Q: The target is a bacterial DUF1905 domain-containing protein: MTSQKIKFQAKLLKNPDMDASYIEIPFDVEALFGKKRVLVDVLIDGFSYHGQLVRMKTECHILGVRREIRKSINKTYGDTVNIELKERIK
The starting design is a 91-residue minibinder: DRELEEEAEEALEDVERLYREVEELQRRRKEPDPEIDRKLREIKRGIDEARRILEAKRHFISAFILLLPLWFAAMALIDKAEERLEEEAAQ

Predicted structure:
């Protein structure tokens, strides 16, 4: 369960007031991982980084996609990205 | 509720981690950008206010109202700090 990779597509979103980019997580993170705050290994369009799934009283969990990552995959808000997540145990 | 308190504390920790990332990006600069430092101080004041709300052990929803915009502001500031580092390296 905890070593399972989860694959999905998401759209890069931009908060209109803050110019910050993120994706929404399209599944119930707590139901799947058993906790509300999850450290993850992320593969986004083939680029690897460490992220964290967070919920700030939002409807779903979100994952930040900082500028360094967006440049590495040559994508910006409005674009679709391919995501693979795996819980980071350490 | 204890569950809500734990969620708010975790959200504050998330924002504080992003705040520390901006500080680290600024430390890597030859000349830190004063506008980023000003915005960083604004975020710190917001973090301190959210902490005071949580320490009072009430109004946990009010803490989230502060924390969501702070999370986005911190992410945007990380982006700006990375941009400034890239610009500096190109000079």
């Amino acid at each position: 369960m905890t070593s399972q990779k989860i694959k999905f597509q998401a759209k890069l979103l931009k908060n209109p007031d803050m110019d910050a980019s993120y994706i929404e997580i399209p599944f119930d993170v707590e139901a799947l991982f058993g906790k509300k705050r999850v450290l993850v290994d992320v593969l986004i369009d083939g680029f690897s980084y460490h992220g964290q799934l967070v919920r700030m009283k939002t409807e779903c969990h979100i994952l930040g996609v900082r500028r360094e990552i967006r440049k590495s995959i040559n994508k910006t808000y409005g674009d679709t990205v391919n995501i693979e997540l795996k819980e980071r145990i350490k | 509720d204890r569950e809500l308190e734990e969620e708010a504390e975790e959200a504050l920790e998330d924002v504080e981690r992003l705040y520390r990332e901006v500080e680290e990006l600024q430390r890597r600069r030859k000349e830190p950008d004063p506008e980023i430092d000003r915005k960083l101080r604004e975020i710190k004041r917001g973090i301190d206010e959210a902490r005071r709300i949580l320490e009072a052990k009430r109004h946990f929803i009010s803490a989230f109202i502060l924390l969501l915009p702070l999370w986005f502001a911190a992410m945007a500031l990380i982006d700006k700090a990375e941009e400034r580092l890239e610009e500096e390296a190109a000079q």
Where do they meet?

A: Binder helices 1 and 3 cover target strands and loops around Val54, Met56 and Ile62, bordered by the target's positive Lys36, Arg37, Lys57, Arg66 and Arg67. All structures and outcomes here are computed, not measured.

Q: We begin with E21K/F64I/E83R. Binder Glu21 forms a salt bridge with target Arg66, Phe64 lies against target Met56 and Lys57, and Glu83 against target Arg67. Might this variant bind more poorly?

A: Yes, much poorer binding is expected, with no reliable placement on the target. Two charge reversals beside target arginines suggest repulsion, though no swap is isolated.

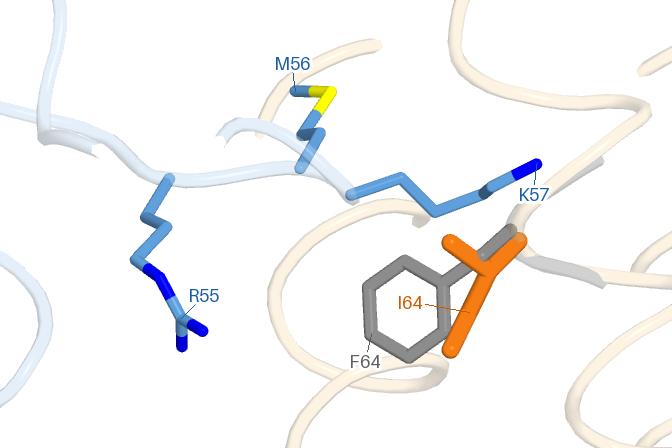
F64I near target Arg55, Met56 and Lys57, with the old side chain gray, the new one orange and target residues blue. Throughout, dashed lines are the polar contacts of just the one model drawn; the discussion ignores those that don't recur across predictions.

Q: Binder Asp79 hydrogen-bonds to target Arg67's backbone and pairs with target Arg70. If D79N were made, would you call the result a stronger or weaker binder?

A: Weaker, by prediction. Asn79 keeps that hydrogen bond and adds one to target Asp19's backbone, but loses the salt bridge. The negative charge probably matters here.

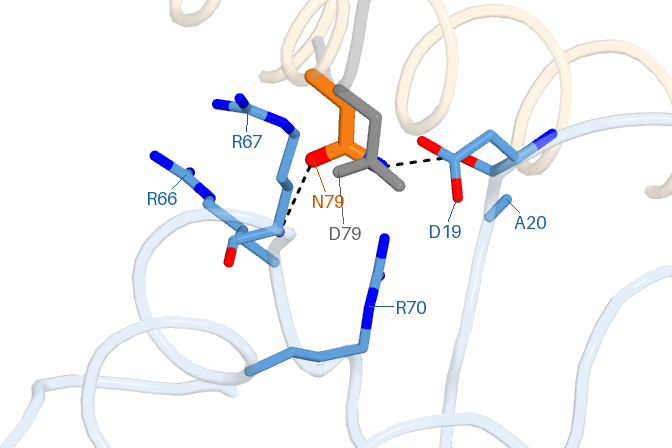
D79N with target Asp19, Arg66, Arg67 and Arg70.

Q: Binder Ile61 has no steady contact, Pro69 grazes target Met18, and Glu83 meets target Arg67. What happens to binding with I61T/P69V/E83R?

A: Predicted binding gets far weaker, and the binder's position is uncertain. E83R recurs, making arginine facing arginine a suspect. We keep the starting design.

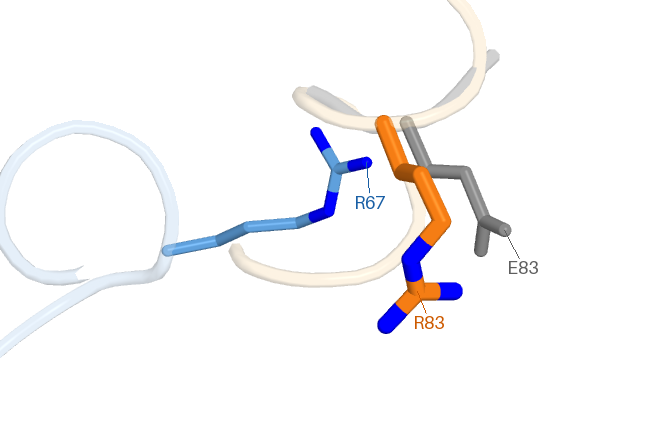
E83R beside target Arg67, with the variant laid onto the earlier design's pose.

Q: Binder Asp14 pairs with target Arg37, touches target Val54 and, like binder Arg17, hydrogen-bonds to target Gln52. Binder Pro69 skims target Met18. Does D14A/R17D/P69V leave binding intact?

A: Yes, and predicted binding improves greatly, making this the best design so far. Ala14 sits against target Val54, its backbone bonding to Gln52, while Asp17 takes over the bridge to target Arg37. Val69 still only skims the target. Moving the acid along helix 1 and removing a positive charge may help, and valine may steady helix 3, but the credit is shared.

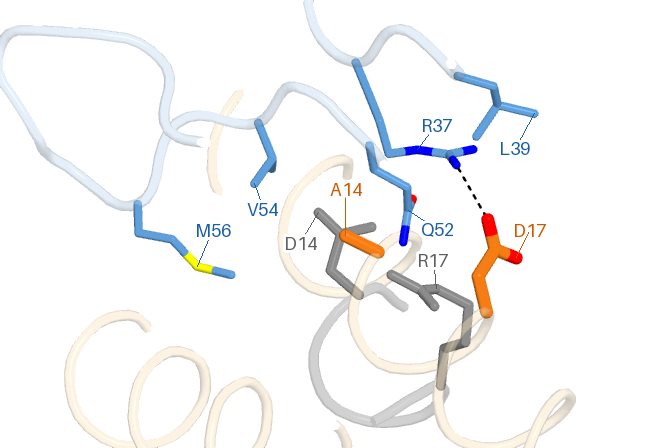
D14A/R17D with target Arg37, Gln52 and Val54.

Q: Binder Glu3 pairs with target Lys36, Leu4 touches target Lys57, and Trp71 covers target Val54, Met56, Ile62 and Gly64. Would you expect E3W/L4W/W71A to destabilise the complex?

A: Yes, probably severely, and no dependable arrangement emerges. Alanine cannot cover that hydrophobic patch as tryptophan does, though the bulky additions to helix 1 may also hurt.

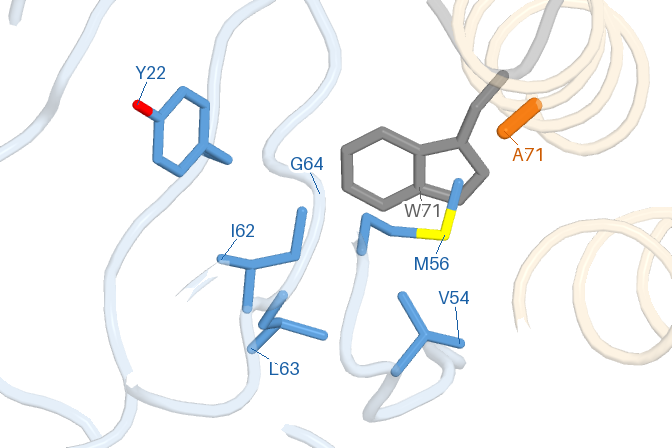
W71A with target Val54, Met56, Ile62 and Gly64.

Q: Binder Glu10 touches target Lys36 and pairs with Arg37, Phe64 meets target Met56 and Lys57, and Ile78 rests on target Arg66. Weaker or stronger: the binder with E10Q/F64L/I78N?

A: Much weaker, as modelled. Gln10 touches target Arg37 without a salt bridge, Leu64 keeps only target Met56, and Asn78 scarcely reaches target Arg66. Thinner packing on helix 3 could be responsible, but the swaps cannot be separated.

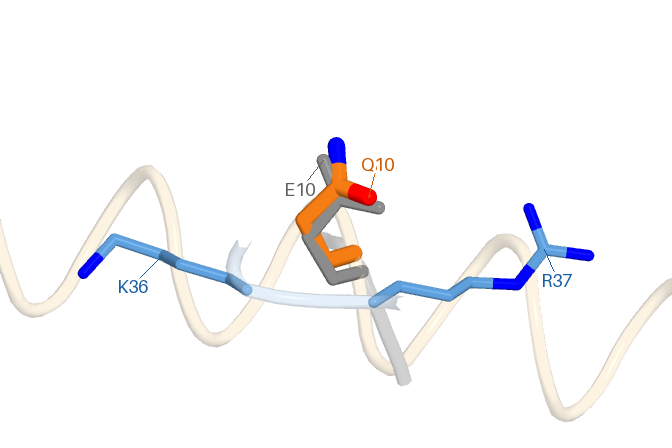
E10Q with target Lys36 and Arg37.

Q: Binder Glu13 pairs with target Arg37, Phe72 nestles among target Asn15, Met18, Ala20 and Tyr22, and Asp79 now pairs with target Arg66. Might E13Q/F72E/D79Q bind more poorly?

A: Yes, poorer binding is expected, in a different pose. Gln13 loses steady contact, Glu72 moves to target Tyr49, Gly64 and Arg66, and Gln79 just brushes target His50. Losing an aromatic anchor and two salt bridges plausibly unseats the binder.

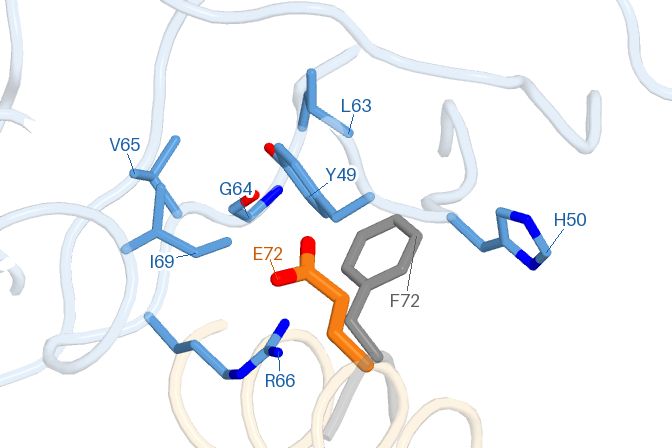
F72E with target Tyr49, Gly64 and Arg66, the old binder laid onto the new pose.

Q: Binder Glu13 and Asp17 both pair with target Arg37, while Leu67 grazes target Met56. With E13D/D17P/L67P, would you call the result stronger or weaker?

A: Far weaker in the prediction. The pose shifts and both bridges go: Asp13 hardly reaches target Arg37, and Pro17 has no steady partner. Pro67 still grazes the target. Proline lacks the backbone hydrogen a helix needs, so both helices may be distorted.

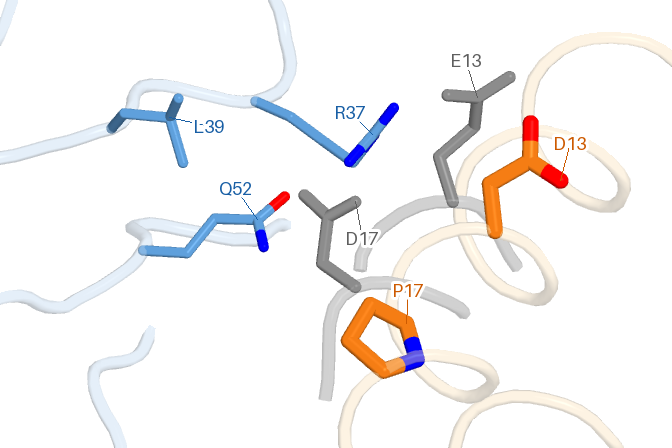
D17P/E13D with target Arg37, Leu39 and Gln52.

Q: Binder Ala11 sits on target Met56, Glu82 pairs with target Arg66, and Glu83 lightly touches target Arg67. What happens with A11S/E82Q/E83Q?

A: Computed binding gets weaker. Ser11 adds a hydrogen bond to target Arg55's backbone and Gln83 settles against target Arg67, but Gln82 loses its salt bridge. Neutralising acids beside these arginines probably costs more than the new contacts return.

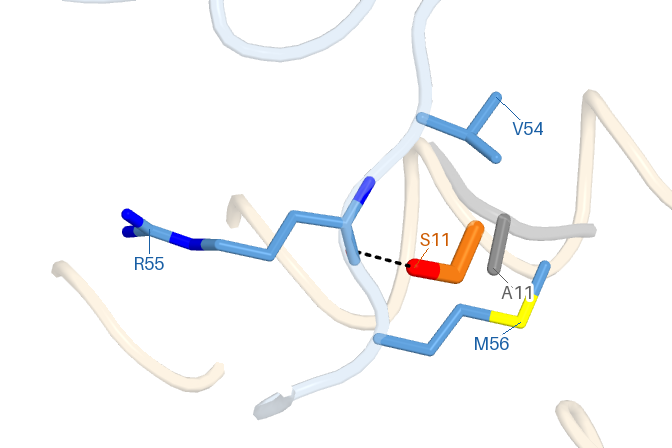
A11S with target Val54, Arg55 and Met56.

Q: Binder Leu68 lies against target Met56. Does L68K leave binding intact?

A: Yes, and it is predicted to improve it, so L68K joins the best design so far. Lys68 still meets target Met56, presumably through its hydrocarbon stem. Elsewhere, binder Glu7 gains contact with target Lys36 and binder Asp17 with target Gln52, while other contacts go. These changes don't clearly explain the gain.

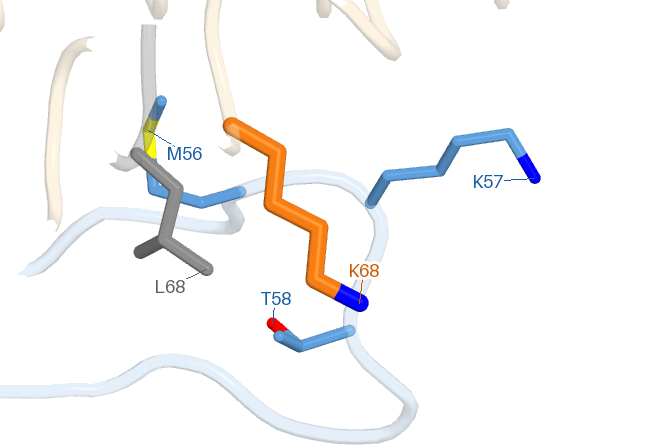
L68K with target Met56, Lys57 and Thr58.

Q: Binder Asp17 bonds to target Arg37 and Gln52, Leu67 grazes target Met56, and Ala76 skims target Met18, Asp19 and Ala20. Would you expect D17H/L67M/A76F to destabilise the complex?

A: No, stability likely stays about the same, and the swaps are not kept. His17 touches target Gln52 without the salt bridge, Met67 remains peripheral, and Phe76 leans on target Met18. Gains and losses may cancel.

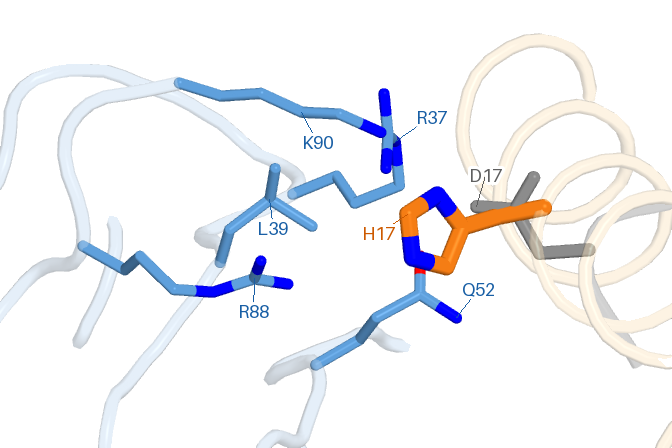
D17H with target Arg37, Leu39 and Gln52.

Q: Binder Glu3 pairs with target Lys36, Glu13 touches target Arg37, and Asp79 holds target Arg67 and Arg70. Weaker or stronger: E3D/E13L/D79G?

A: Predicted to be weaker. Asp3 and Leu13 keep their predecessors' contacts, but Gly79 loses the hydrogen bond and salt bridge. That makes it the likeliest cause, consistent with D79N.

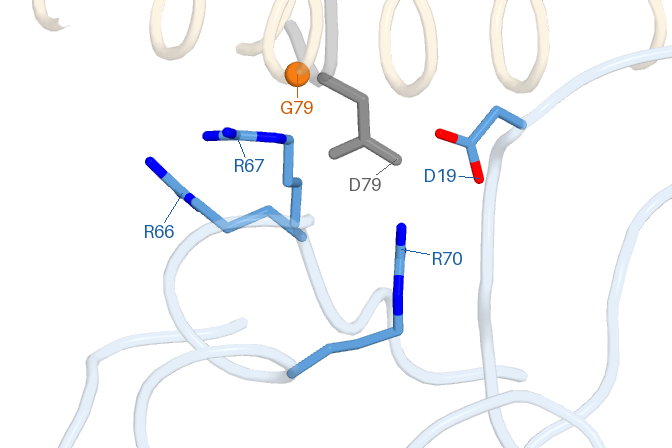
D79G with target Arg66, Arg67 and Arg70.

Q: Binder Ile61 only brushes target Lys57. Might I61W bind more poorly?

A: Yes, much poorer binding is expected, although Trp61 makes fuller contact with target Lys57. Binder Glu7 leaves target Lys36 and binder Asp17 lets go of target Gln52, but other contacts form. The ring may disturb the binder's own packing; the contacts alone don't explain so large a drop.

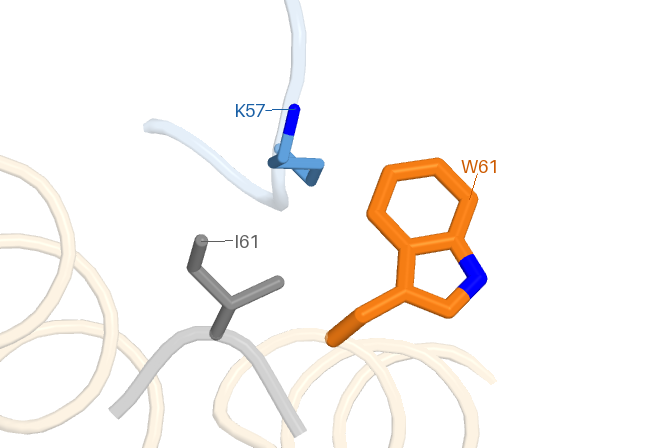
I61W beside target Lys57.

Q: Binder Leu67 has only marginal contact with target Met56. Would you call L67V a stronger or weaker binder?

A: Weaker, according to the prediction. Val67 is equally marginal, and among scattered changes binder Glu21 loses its bridge to target Arg66. Valine suits helices less well than leucine or methionine, so the effect may be indirect.

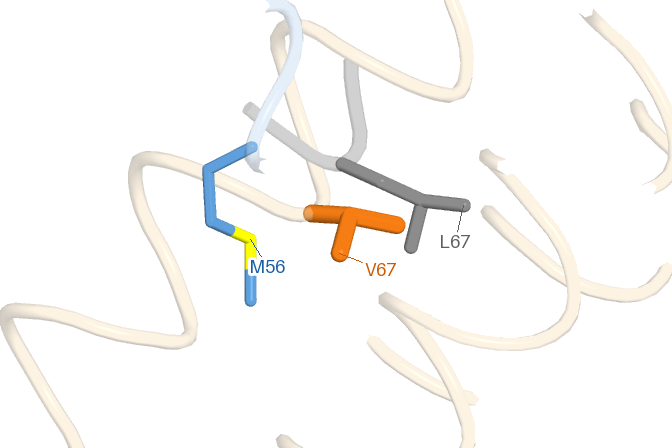
L67V beside target Met56.

Q: Binder Ala14 rests on target Val54, Lys68 on target Met56, and Phe72 on target Asn15 and Tyr22. What happens if we go with A14E/K68P/F72L?

A: Modelled binding gets much weaker, and the pose shifts. Glu14 pairs with target Arg37, Pro68 moves to target Val54, and Leu72 to target Met18, Ala20, Met56 and Ile62. A mid-helix proline, a lost aromatic ring and a larger residue at 14 could each spoil the fit.

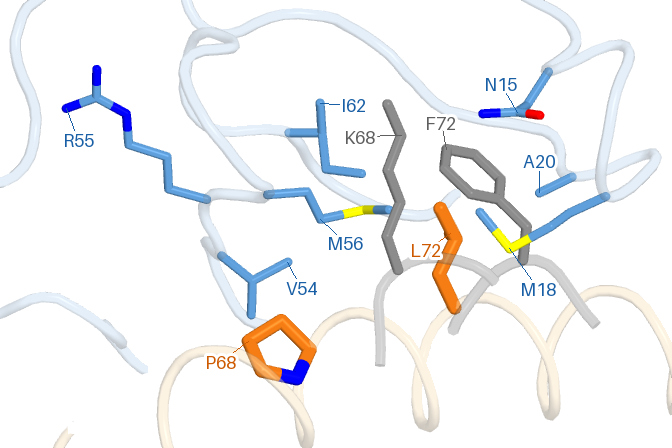
F72L/K68P with target Met18, Ala20, Val54, Met56 and Ile62.

Q: Binder Leu4 now lacks steady contact, Glu10 pairs with target Arg37, and Phe64 spans target Arg55, Met56 and Lys57. Does L4D/E10A/F64I leave binding intact?

A: Yes, and predicted binding improves, so all three swaps are kept. Asp4 forms a salt bridge with target Lys57, Ala10 fits against target Lys36 and Arg37, and Ile64 holds target Met56 and Lys57. Binder Glu7 also gains a hydrogen bond to target Lys57's backbone. A better grip on that loop may explain the gain. Evidently this setting tolerates both F64I and losing the acid at 10, despite the earlier steps that included such changes.

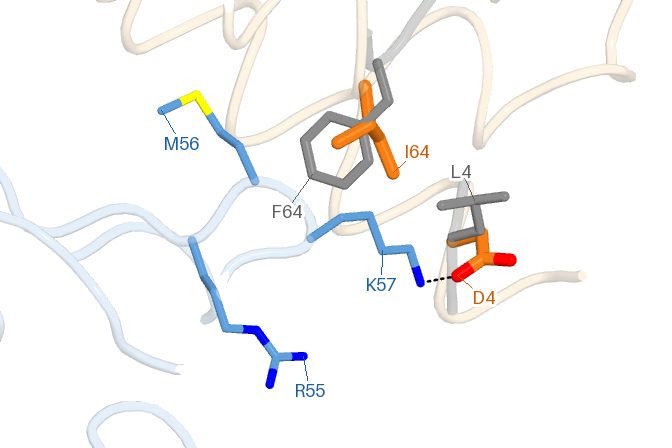
F64I/L4D with target Arg55, Met56 and Lys57.

Q: Which design comes out best overall?

A: That last one, carrying L4D/E10A/D14A/R17D/F64I/L68K/P69V. It has a confidently modelled interface and is predicted to bind far better than the start.

Its sequence is: DREDEEEAEAALEAVEDLYREVEELQRRRKEPDPEIDRKLREIKRGIDEARRILEAKRHFISAIILLKVLWFAAMALIDKAEERLEEEAAQ

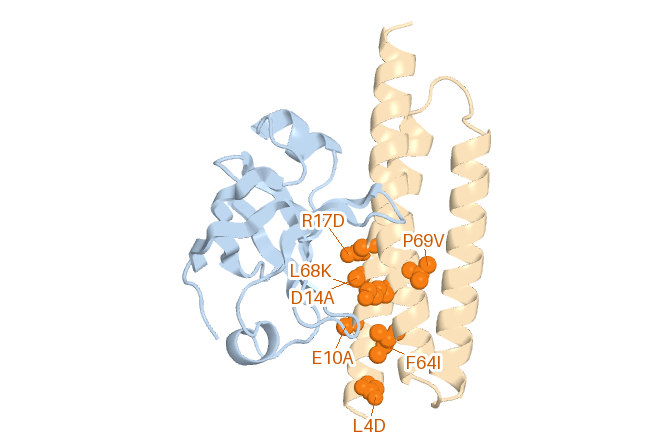
The whole final complex, target pale blue and binder pale orange, with side chains changed from the start as orange spheres.

Q: What does this target want from a binder?

A: The predictions favor a hydrophobic centre with acidic edges, though many positions change only in combination. On helix 3, that means aromatic Trp71 and Phe72 over the target's Val54, Met56, Ile62 and Tyr22, flanked by Ile64 and Ile78, with lysine preferred to leucine at 68. Small alanines suit binder positions 10, 11 and 14.

Around them, binder Asp4 pairs with target Lys57, Glu13 and Asp17 with target Arg37, and Glu21, Asp79 and Glu82 with target Arg66 or Arg70. Asp79 has the most direct support.

The predictions disfavor positive charges at binder positions 21 and 83, neutral residues at 79, loss of the central aromatics and new prolines within helices. Tryptophan at 61 and valine at 67 also fare poorly, so even positions with little target contact need care.